# Fitting a helical minibinder to a Pseudohongiella nucleotidase

A surface that mixes aromatic and aliphatic side chains with charges of both signs poses a chemical problem: a binder must cover the nonpolar groups without depriving the polar ones of partners. The site considered here, formed by helices and loops of a nucleotidase from Pseudohongiella, is such a surface.

Target sequence: MIDWQEIDTVLFDMDGTLLDLHFDNFFWETLVPKTWGEQNGMNLDQAWQQLQQHYNSIHGTLNWYCIDYWTQQLQLNIQELKDSVADKISMRPNVIPLLTTLKQQGIQRVLVTNAHPGSLTLKMERTQLDQHLDFIISSHELGKAKENDGFWEALHGRSPYQPERTLLIDDNLSVLACAEQSGIRHLLAITQPDSQRPALAPGKYRQVENFSQLLTSTT

Starting minibinder, 67 residues: GKSKKESIEEMAEMLREKLEDDMDELTEEYGIPPDVFDNDDLTDDEMEDYLLELHSNYIDFKRRKQQ

Structure prediction before any mutation:
């Protein structure tokens, strides 16, 4: 699948790639609507219908990922609410074995995430994932989401990588498309980002469901 | 106001009505049991969490059907 001799750097997405997206889907699609609905005299369905419209209106922008934005918009402490269900945060299978193998191969392991710093901190505390990474970069540091124009150029300027020797692994097809346009040569789609949901279509990209598929490639 | 038990019962009734016509597909594609609402062994906290999980999977199901 991947010729690791051609790879100097792997750019990893966090949510849906290294960590199970189930936490985020549960949080944003049910816990937030339930909590906000109770605050505003709505049942879960009524709250979801209103929130879904708002989510859709800013999806893919930096604000969609921003804890401070949603705290202000909903008058809920989003960070505290995330803390209250942090036990649902988990790694996807075979993440640590893959990261260990890549270190042994001399391959740089970089996390590039849309997660707000507060969510990133919580997730690192719960999983210790940061101990297995060489660099961690939140898109909030660059002022643009990964699927926004100019993000990958800004990232390259801040943390130079050789695009022709770089692999991006991400579950978001729009992000993969943006990175491809910027010149990143190697792209893999995660097709089961949420363990509780059926697999997604990989689009035009090669797919990975379980990182064990890449472990055999690295030997 | 409304007790936690009453809130859970209202959520369950709402979800039962919304999912009724789709249960065969939800069972097959998401592994949701056909007797999902007949679980007497859960505490109130466990039942609430379970219903929230069900709602999340139903949202994904409807989204996929609209594509």
């Amino acid at each position: 699948m991947i010729d690791w001799q051609e790879i100097d750097t792997v750019l990893f997405d966090m949510d849906g790639t290294l960590l199970d997206l189930h936490f985020d889907n549960f949080f944003w699609e049910t816990l937030v609507p339930k909590t906000w609905g109770e605050q505003n005299g709505m049942n879960l369905d009524q709250a979801w219908q209103q929130l879904q419209q708002h989510y859709n209106s800013i999806h893919g922008t930096l604000n969609w990922y921003c804890i401070d934005y949603w705290t202000q918009q909903l008058q809920l402490n989003i960070q505290e609410l995330k803390d209250s269900v942090a036990d649902k945060i988990s790694m996807r299978p075979n993440v640590i074995p893959l990261l260990t193998t890549l270190k042994q191969q001399g391959i740089q392991r970089v996390l590039v995430t849309n997660a707000h710093p507060g969510s990133l901190t919580l997730k690192m505390e719960r999983t210790q994932l940061d101990q297995h990474l060489d660099f961690i970069i939140s898109s909030h540091e660059l002022g643009k989401a990964k699927e926004n124009d100019g993000f990958w150029e800004a990232l390259h300027g801040r943390s130079p990588y050789q695009p022709e020797r770089t692999l991006l692994i991400d579950d978001n097809l729009s992000v993969l498309a943006c990175a491809e346009q910027s010149g990143i040569r190697h792209l893999l789609a995660i097709t089961q980002p949420d363990s509780q949901r059926p697999a997604l279509a990989p689009g035009k990209y090669r797919q990975v469901e379980n990182f064990s598929q890449l472990l055999t490639s690295t030997t | 106001g409304k007790s936690k038990k009453e809130s859970i019962e209202e959520m369950a009734e709402m979800l039962r009505e919304k999912l009724e016509d789709d249960m065969d597909e939800l069972t097959e594609e998401y592994g949701i049991p056909p007797d999902v609402f007949d679980n007497d062994d859960l505490t109130d906290d466990e039942m609430e969490d379970y219903l929230l999980e069900l709602h999340s999977n139903y949202i994904d199901f409807k989204r996929r059907k609209q594509q």

All structures and outcomes are computed, and none has been checked by experiment. Each design is compared with the working design, the best one so far, and every replacement is in the binder.

The binder initially meets the target mainly through its third helix, which lies against the target's Phe26, Glu29, Thr30, Trp48 and Arg197. Its first helix reaches the target's Leu44 and Asp45.

## 1. Asp60Glu

Following Asp60Glu, the target is predicted to be bound less well. Either acid, on the third helix, forms a salt bridge with the target's Arg197. With glutamate, however, the binder's Arg64 loses its hydrogen bonds to the backbone of target Pro198 and Ala199, although binder residues 55 and 56 gain bonds to target Thr30. The extra methylene may disturb the fit against the loop.

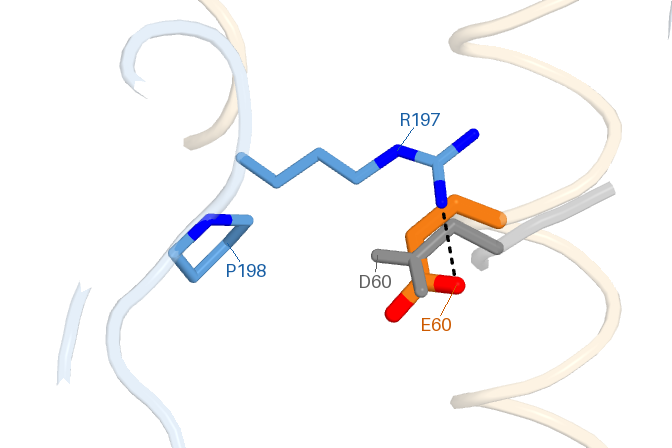
Asp60Glu beside target Arg197 and Pro198, with the old side chain gray, the new one orange and target residues blue. Dashes in these pictures mark polar contacts in a single prediction; only those that persist from model to model count as bonds in the text.

## 2. Ser7Thr, Tyr30Phe, Ser56Phe, Ile59Arg

Consider Ser7Thr, Tyr30Phe, Ser56Phe and Ile59Arg: together they hurt predicted binding. Phe56 lies against the target's His22, Asn25, Phe26 and Arg197, but cannot make serine's hydrogen bonds to Glu29 and Arg197. On the second helix, Phe30 loses tyrosine's contact with target Arg197 and Pro198. Arg59 adds a bond to the backbone of target Glu29, and Thr7 stays peripheral. The new contacts apparently fail to repay those lost.

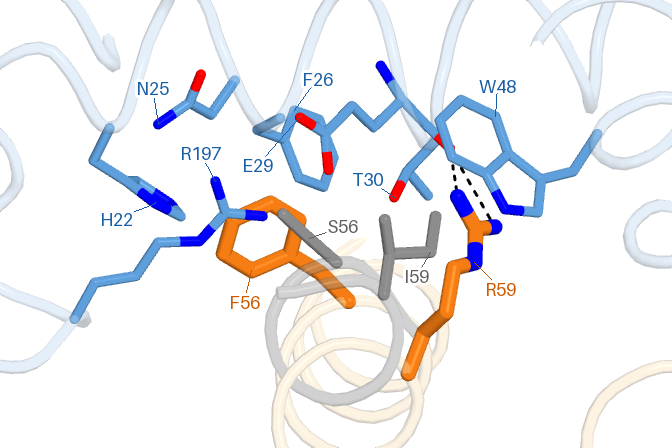
Ser56Phe and Ile59Arg near target Phe26, Glu29, Trp48 and Arg197.

## 3. Arg63Lys

By the model's reckoning, the Arg63Lys variant binds about as well as the working design. Arginine pairs with the target's Glu29 but also sits near the positive Arg197. Lysine only grazes Glu29, so an attraction and a repulsion may disappear together. Arg63 is retained.

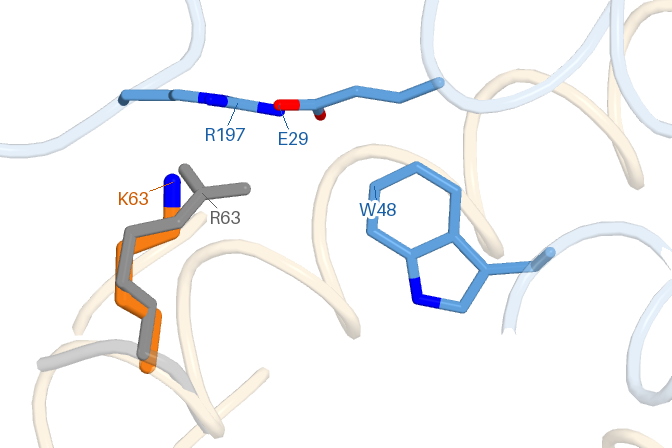
Arg63Lys with target Glu29, Trp48 and Arg197.

## 4. Tyr30Gln, Leu52Ser, His55Trp, Ile59Glu

Under Tyr30Gln, Leu52Ser, His55Trp and Ile59Glu, predicted affinity falls sharply. The model cannot place this binder reliably, so only the old contacts guide interpretation. Serine would withdraw the leucine that covers target Phe26, Thr30 and Lys34, and Glu59 would bring negative charge beside target Glu29. Both are plausible liabilities, but neither is tested alone.

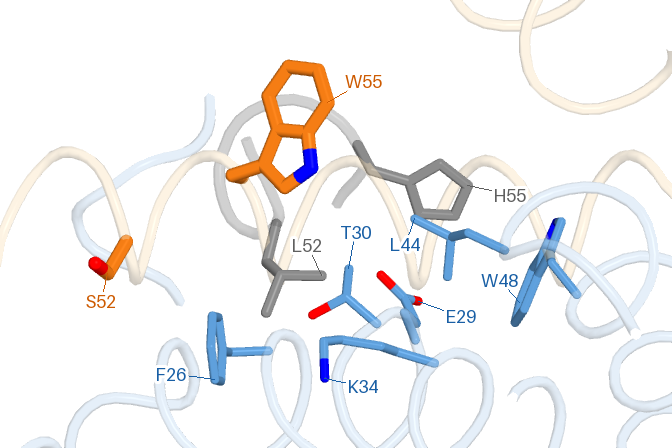
His55Trp and Leu52Ser laid onto the earlier pose, near target Phe26, Thr30, Leu44 and Trp48.

## 5. Met11Thr, Ser56Trp, Asp60Phe, Arg63Tyr

The computed effect of Met11Thr, Ser56Trp, Asp60Phe and Arg63Tyr on binding is strongly negative, and no dependable arrangement of the complex emerges. Three aromatic rings replace the polar groups that engage the target's Glu29 and Arg197, while threonine shortens a side chain that reached target Lys34 and Leu44. Crowding and lost charge pairing probably both contribute.

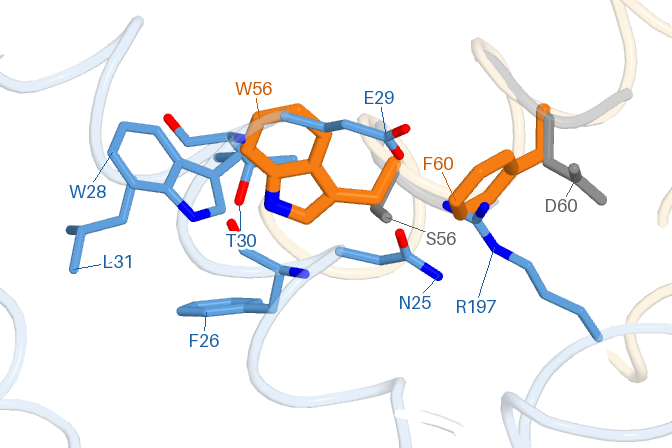
Ser56Trp and Asp60Phe laid onto the earlier pose, near target Phe26, Glu29 and Arg197.

## 6. His55Trp

The single replacement His55Trp is predicted to stabilize binding. Histidine rests against the target's Thr30, Leu44 and Trp48. Tryptophan keeps these contacts, extends to Asp45 and hydrogen-bonds to the backbone of Glu29. The indole seems to suit this spot by offering both a broad nonpolar face and a hydrogen-bond donor. This becomes the working design.

The same replacement appears in design 4, which shows how companions can mask a useful change.

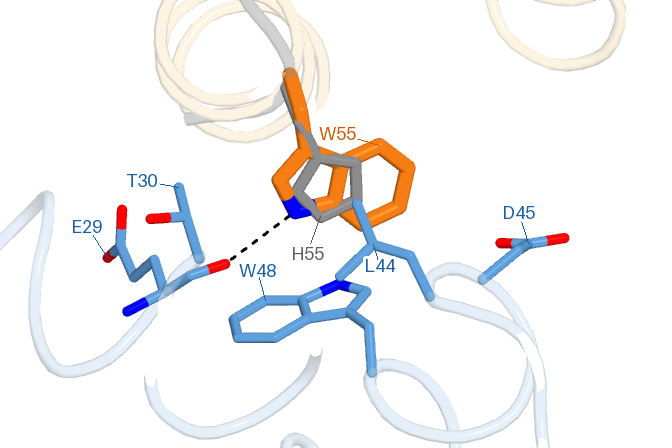
His55Trp among target Glu29, Thr30, Leu44, Asp45 and Trp48.

## 7. Ser56His, Asp60Asn, Arg63Gln

With Ser56His, Asp60Asn and Arg63Gln, the target is expected to be held less tightly. His56 bonds to target Thr30 instead of Arg197. Asn60 still hydrogen-bonds to Arg197 but lacks the charge for a salt bridge, and Gln63 gives up the bridge to target Glu29. The binder's Glu53 also loses its bond to target His22. Polarity alone appears insufficient to replace this network.

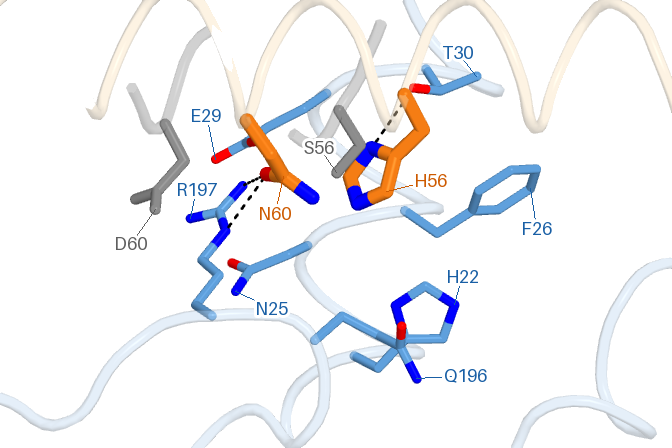
Ser56His and Asp60Asn near target Asn25, Phe26, Thr30 and Arg197.

## 8. Ile8Val, Leu19Phe, Glu29Gln, Ile59Val

Take Ile8Val, Leu19Phe, Glu29Gln and Ile59Val: they help binding in the model. Val59 touches the target's Glu29 and Trp48, as isoleucine does. Binder positions 8 and 19 have no persistent target contact, and position 29 only brushes target Pro198. Elsewhere, the binder's Glu48 no longer lies near the like-charged target Glu38, but its Asp49 loses a salt bridge to target Lys88. The contacts do not clearly explain the gain. All four replacements enter the working design.

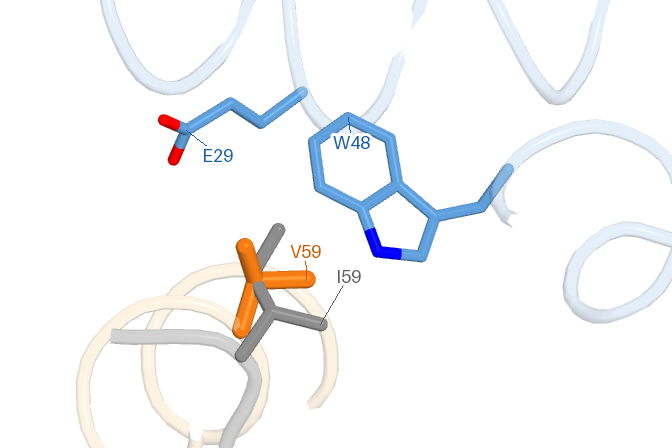
Ile59Val beside target Glu29 and Trp48.

## 9. Lys4Arg, Lys18Leu, Trp55Arg, Asn57Asp

The model rates the variant with Lys4Arg, Lys18Leu, Trp55Arg and Asn57Asp a much weaker binder. Leu18 abandons the salt bridge to the target's Asp45. Arg55 takes up that partner and keeps the backbone bond to target Glu29, but no longer covers target Thr30 or Trp48. Arg4 and Asp57 make little or no contact. A salt bridge is probably poor compensation for the indole's packing.

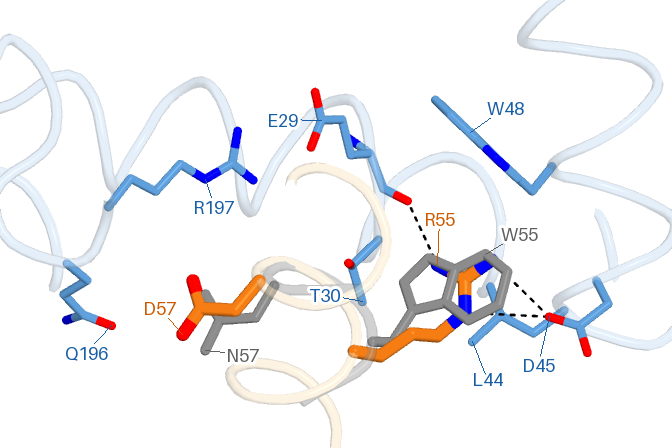
Trp55Arg and Asn57Asp with target Leu44, Asp45, Trp48 and Arg197.

## 10. Leu52Ile, Ser56Arg, Val59Leu, Asp60Ser

Under Leu52Ile, Ser56Arg, Val59Leu and Asp60Ser, computed affinity drops steeply. The binder shifts on the target. Ile52 keeps only Thr30 of leucine's three target partners, while Leu59 preserves valine's contacts. Arg56 turns to target His22 and Phe26, and Ser60 loses touch, so neither holds target Arg197. Trading an acid for a base near that arginine plausibly encourages the shift.

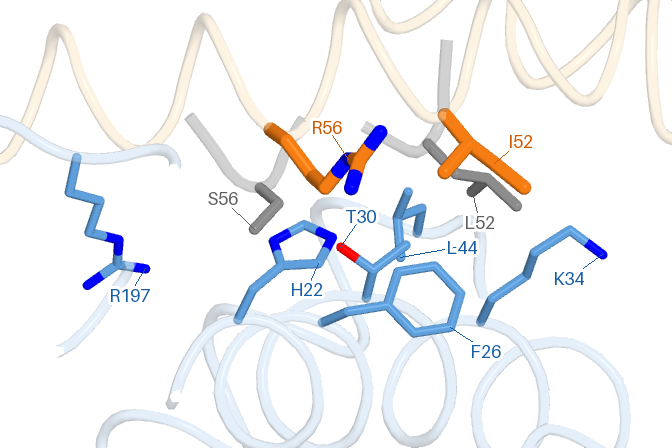
Ser56Arg and Leu52Ile near target His22, Phe26, Thr30 and Arg197.

## 11. Tyr30Pro, Leu52Tyr, Val59Pro

The predicted effect of Tyr30Pro, Leu52Tyr and Val59Pro on binding is severely negative, and the binder's placement is uncertain. Proline lacks the amide hydrogen that a helix needs, and here one enters each of two helices. Tyrosine may also crowd the space that leucine fills between target Phe26, Thr30 and Lys34.

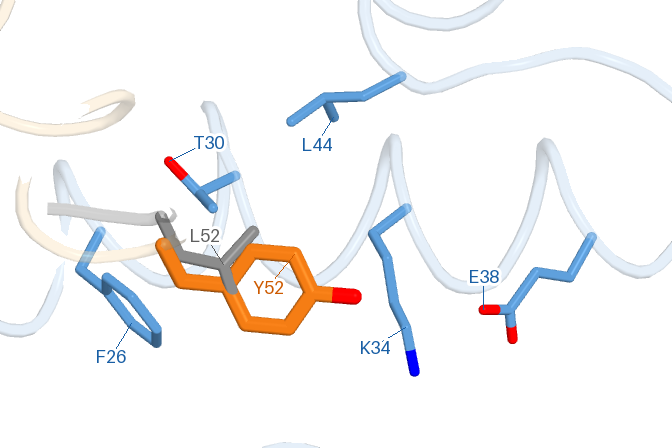
Leu52Tyr with target Phe26, Thr30 and Lys34.

## 12. Met11Leu, Leu15Met, Phe61Leu

The combination of Met11Leu, Leu15Met and Phe61Leu is computed to stabilize binding. Met11 has no lasting target contact in the working design, whereas Leu11 settles against target Leu44. Its neighbor on the first helix, Met14, gains contact with target Leu44 and Asp45, and the binder's Leu52 gains a backbone hydrogen bond with target Thr30. Positions 15 and 61 stay off the target, though they may influence how the helices sit. Closer nonpolar packing is a reasonable explanation, and all three replacements are carried forward.

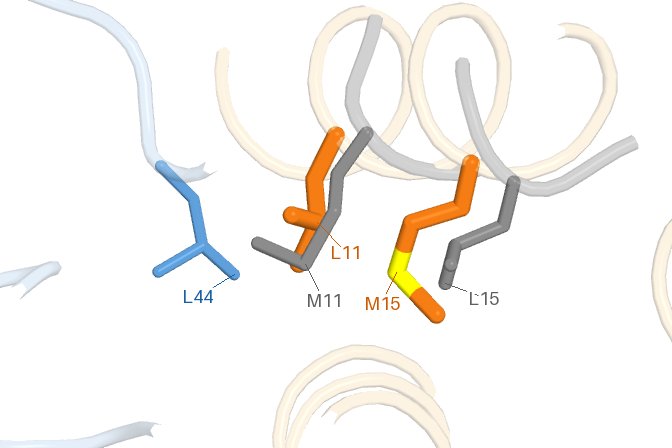
Met11Leu and Leu15Met, shown with target Leu44.

## 13. Tyr30Ile, Ser56Arg, Val59Asn

Following Tyr30Ile, Ser56Arg and Val59Asn, the target is predicted to be bound far less well. Ile30 leaves the target's Arg197 and Pro198, Arg56 forfeits serine's hydrogen bonds, and polar Asn59 scarcely reaches target Trp48. The binder's Trp55 and Arg63 also lose their bonds to target Glu29, suggesting that the disruption spreads along the helix.

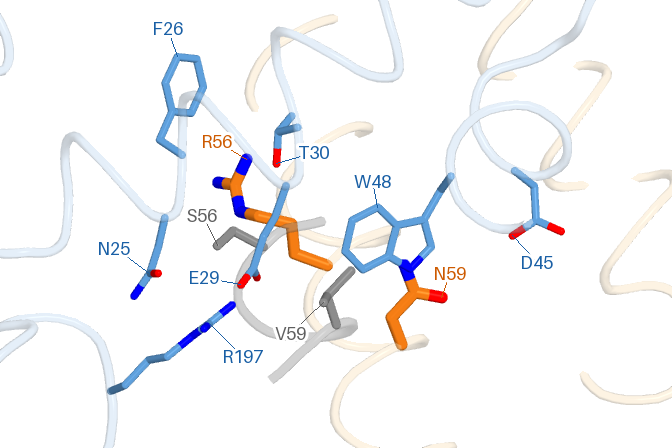
Ser56Arg and Val59Asn near target Phe26, Glu29, Trp48 and Arg197.

## 14. Lys18His, Glu48Asn, Asn57Tyr

Consider Lys18His, Glu48Asn and Asn57Tyr: they weaken modelled binding. His18 keeps a hydrogen bond to the target's Asp45, but the salt bridge goes. Tyr57 adds packing and a hydrogen bond at target Gln196, and position 48 remains marginal. The lost charge pair may outweigh the new contact.

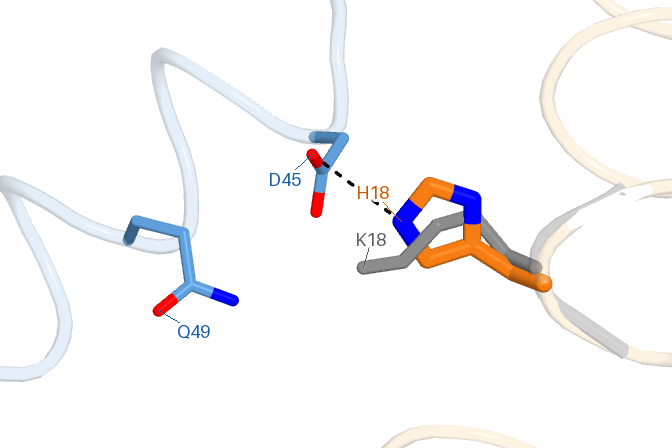
Lys18His beside target Asp45 and Gln49.

## 15. Leu11Asp, Glu48Ser, Leu52Met, Glu53Val

By the model's reckoning, Leu11Asp, Glu48Ser, Leu52Met and Glu53Val give a far weaker binder. No trustworthy binding geometry is found. Aspartate would put a charge against the target's Leu44, and valine cannot reproduce Glu53's bonds to target His22 and Lys88. These are likely costs, though the shares of Met52 and Ser48 are unknown.

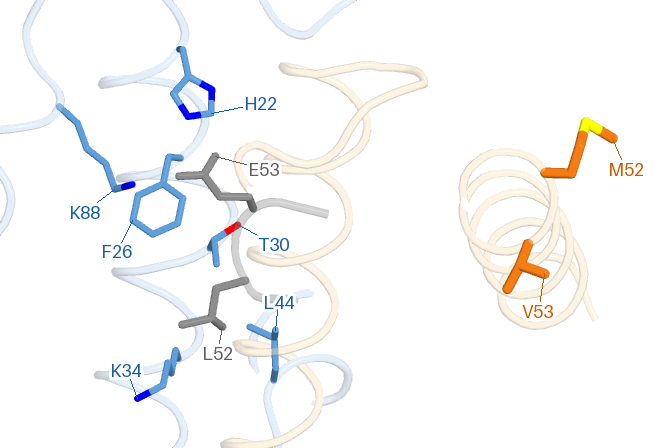
Glu53Val and Leu52Met laid onto the earlier pose, near target His22, Phe26 and Lys88.

## What the predictions favor at this site

The best design overall is design 12, which has a confidently modelled interface and is predicted to bind far better than the start. It carries Ile8Val, Met11Leu, Leu15Met, Leu19Phe, Glu29Gln, His55Trp, Ile59Val and Phe61Leu.

Final sequence: GKSKKESVEELAEMMREKFEDDMDELTEQYGIPPDVFDNDDLTDDEMEDYLLELWSNYVDLKRRKQQ

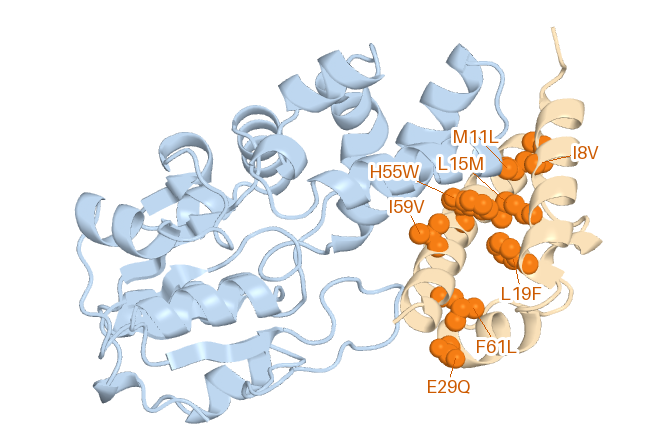
The final complex, with the target pale blue, the binder pale orange and side chains that differ from the start as orange spheres.

The predictions favor nonpolar packing bordered by matched polar groups. Tryptophan at binder position 55, against target Thr30, Leu44 and Trp48, is the one gain traced to a single replacement. Around it, Leu52 covers target Phe26 and Thr30, Val59 meets target Trp48, and Leu11 and Met14 meet target Leu44.

At the border, the favored binder pairs Lys18 with target Asp45, and Glu53 with target His22 and Lys88. The target's Arg197 is met by a small hydrogen-bonding Ser56, a short acidic Asp60 and the ring of Tyr30, while the binder's Arg64 bonds to the adjoining loop backbone. Position 63 accepts arginine or lysine.

The predictions argue against glutamate at binder position 60. More tentatively, since the evidence comes from combined replacements, they disfavor bulky residues at 56, substitutes for Leu52 or Tyr30, charges at 11, 55 or 59, prolines within helices, and loss of the charge pairs at 18, 53 and 60.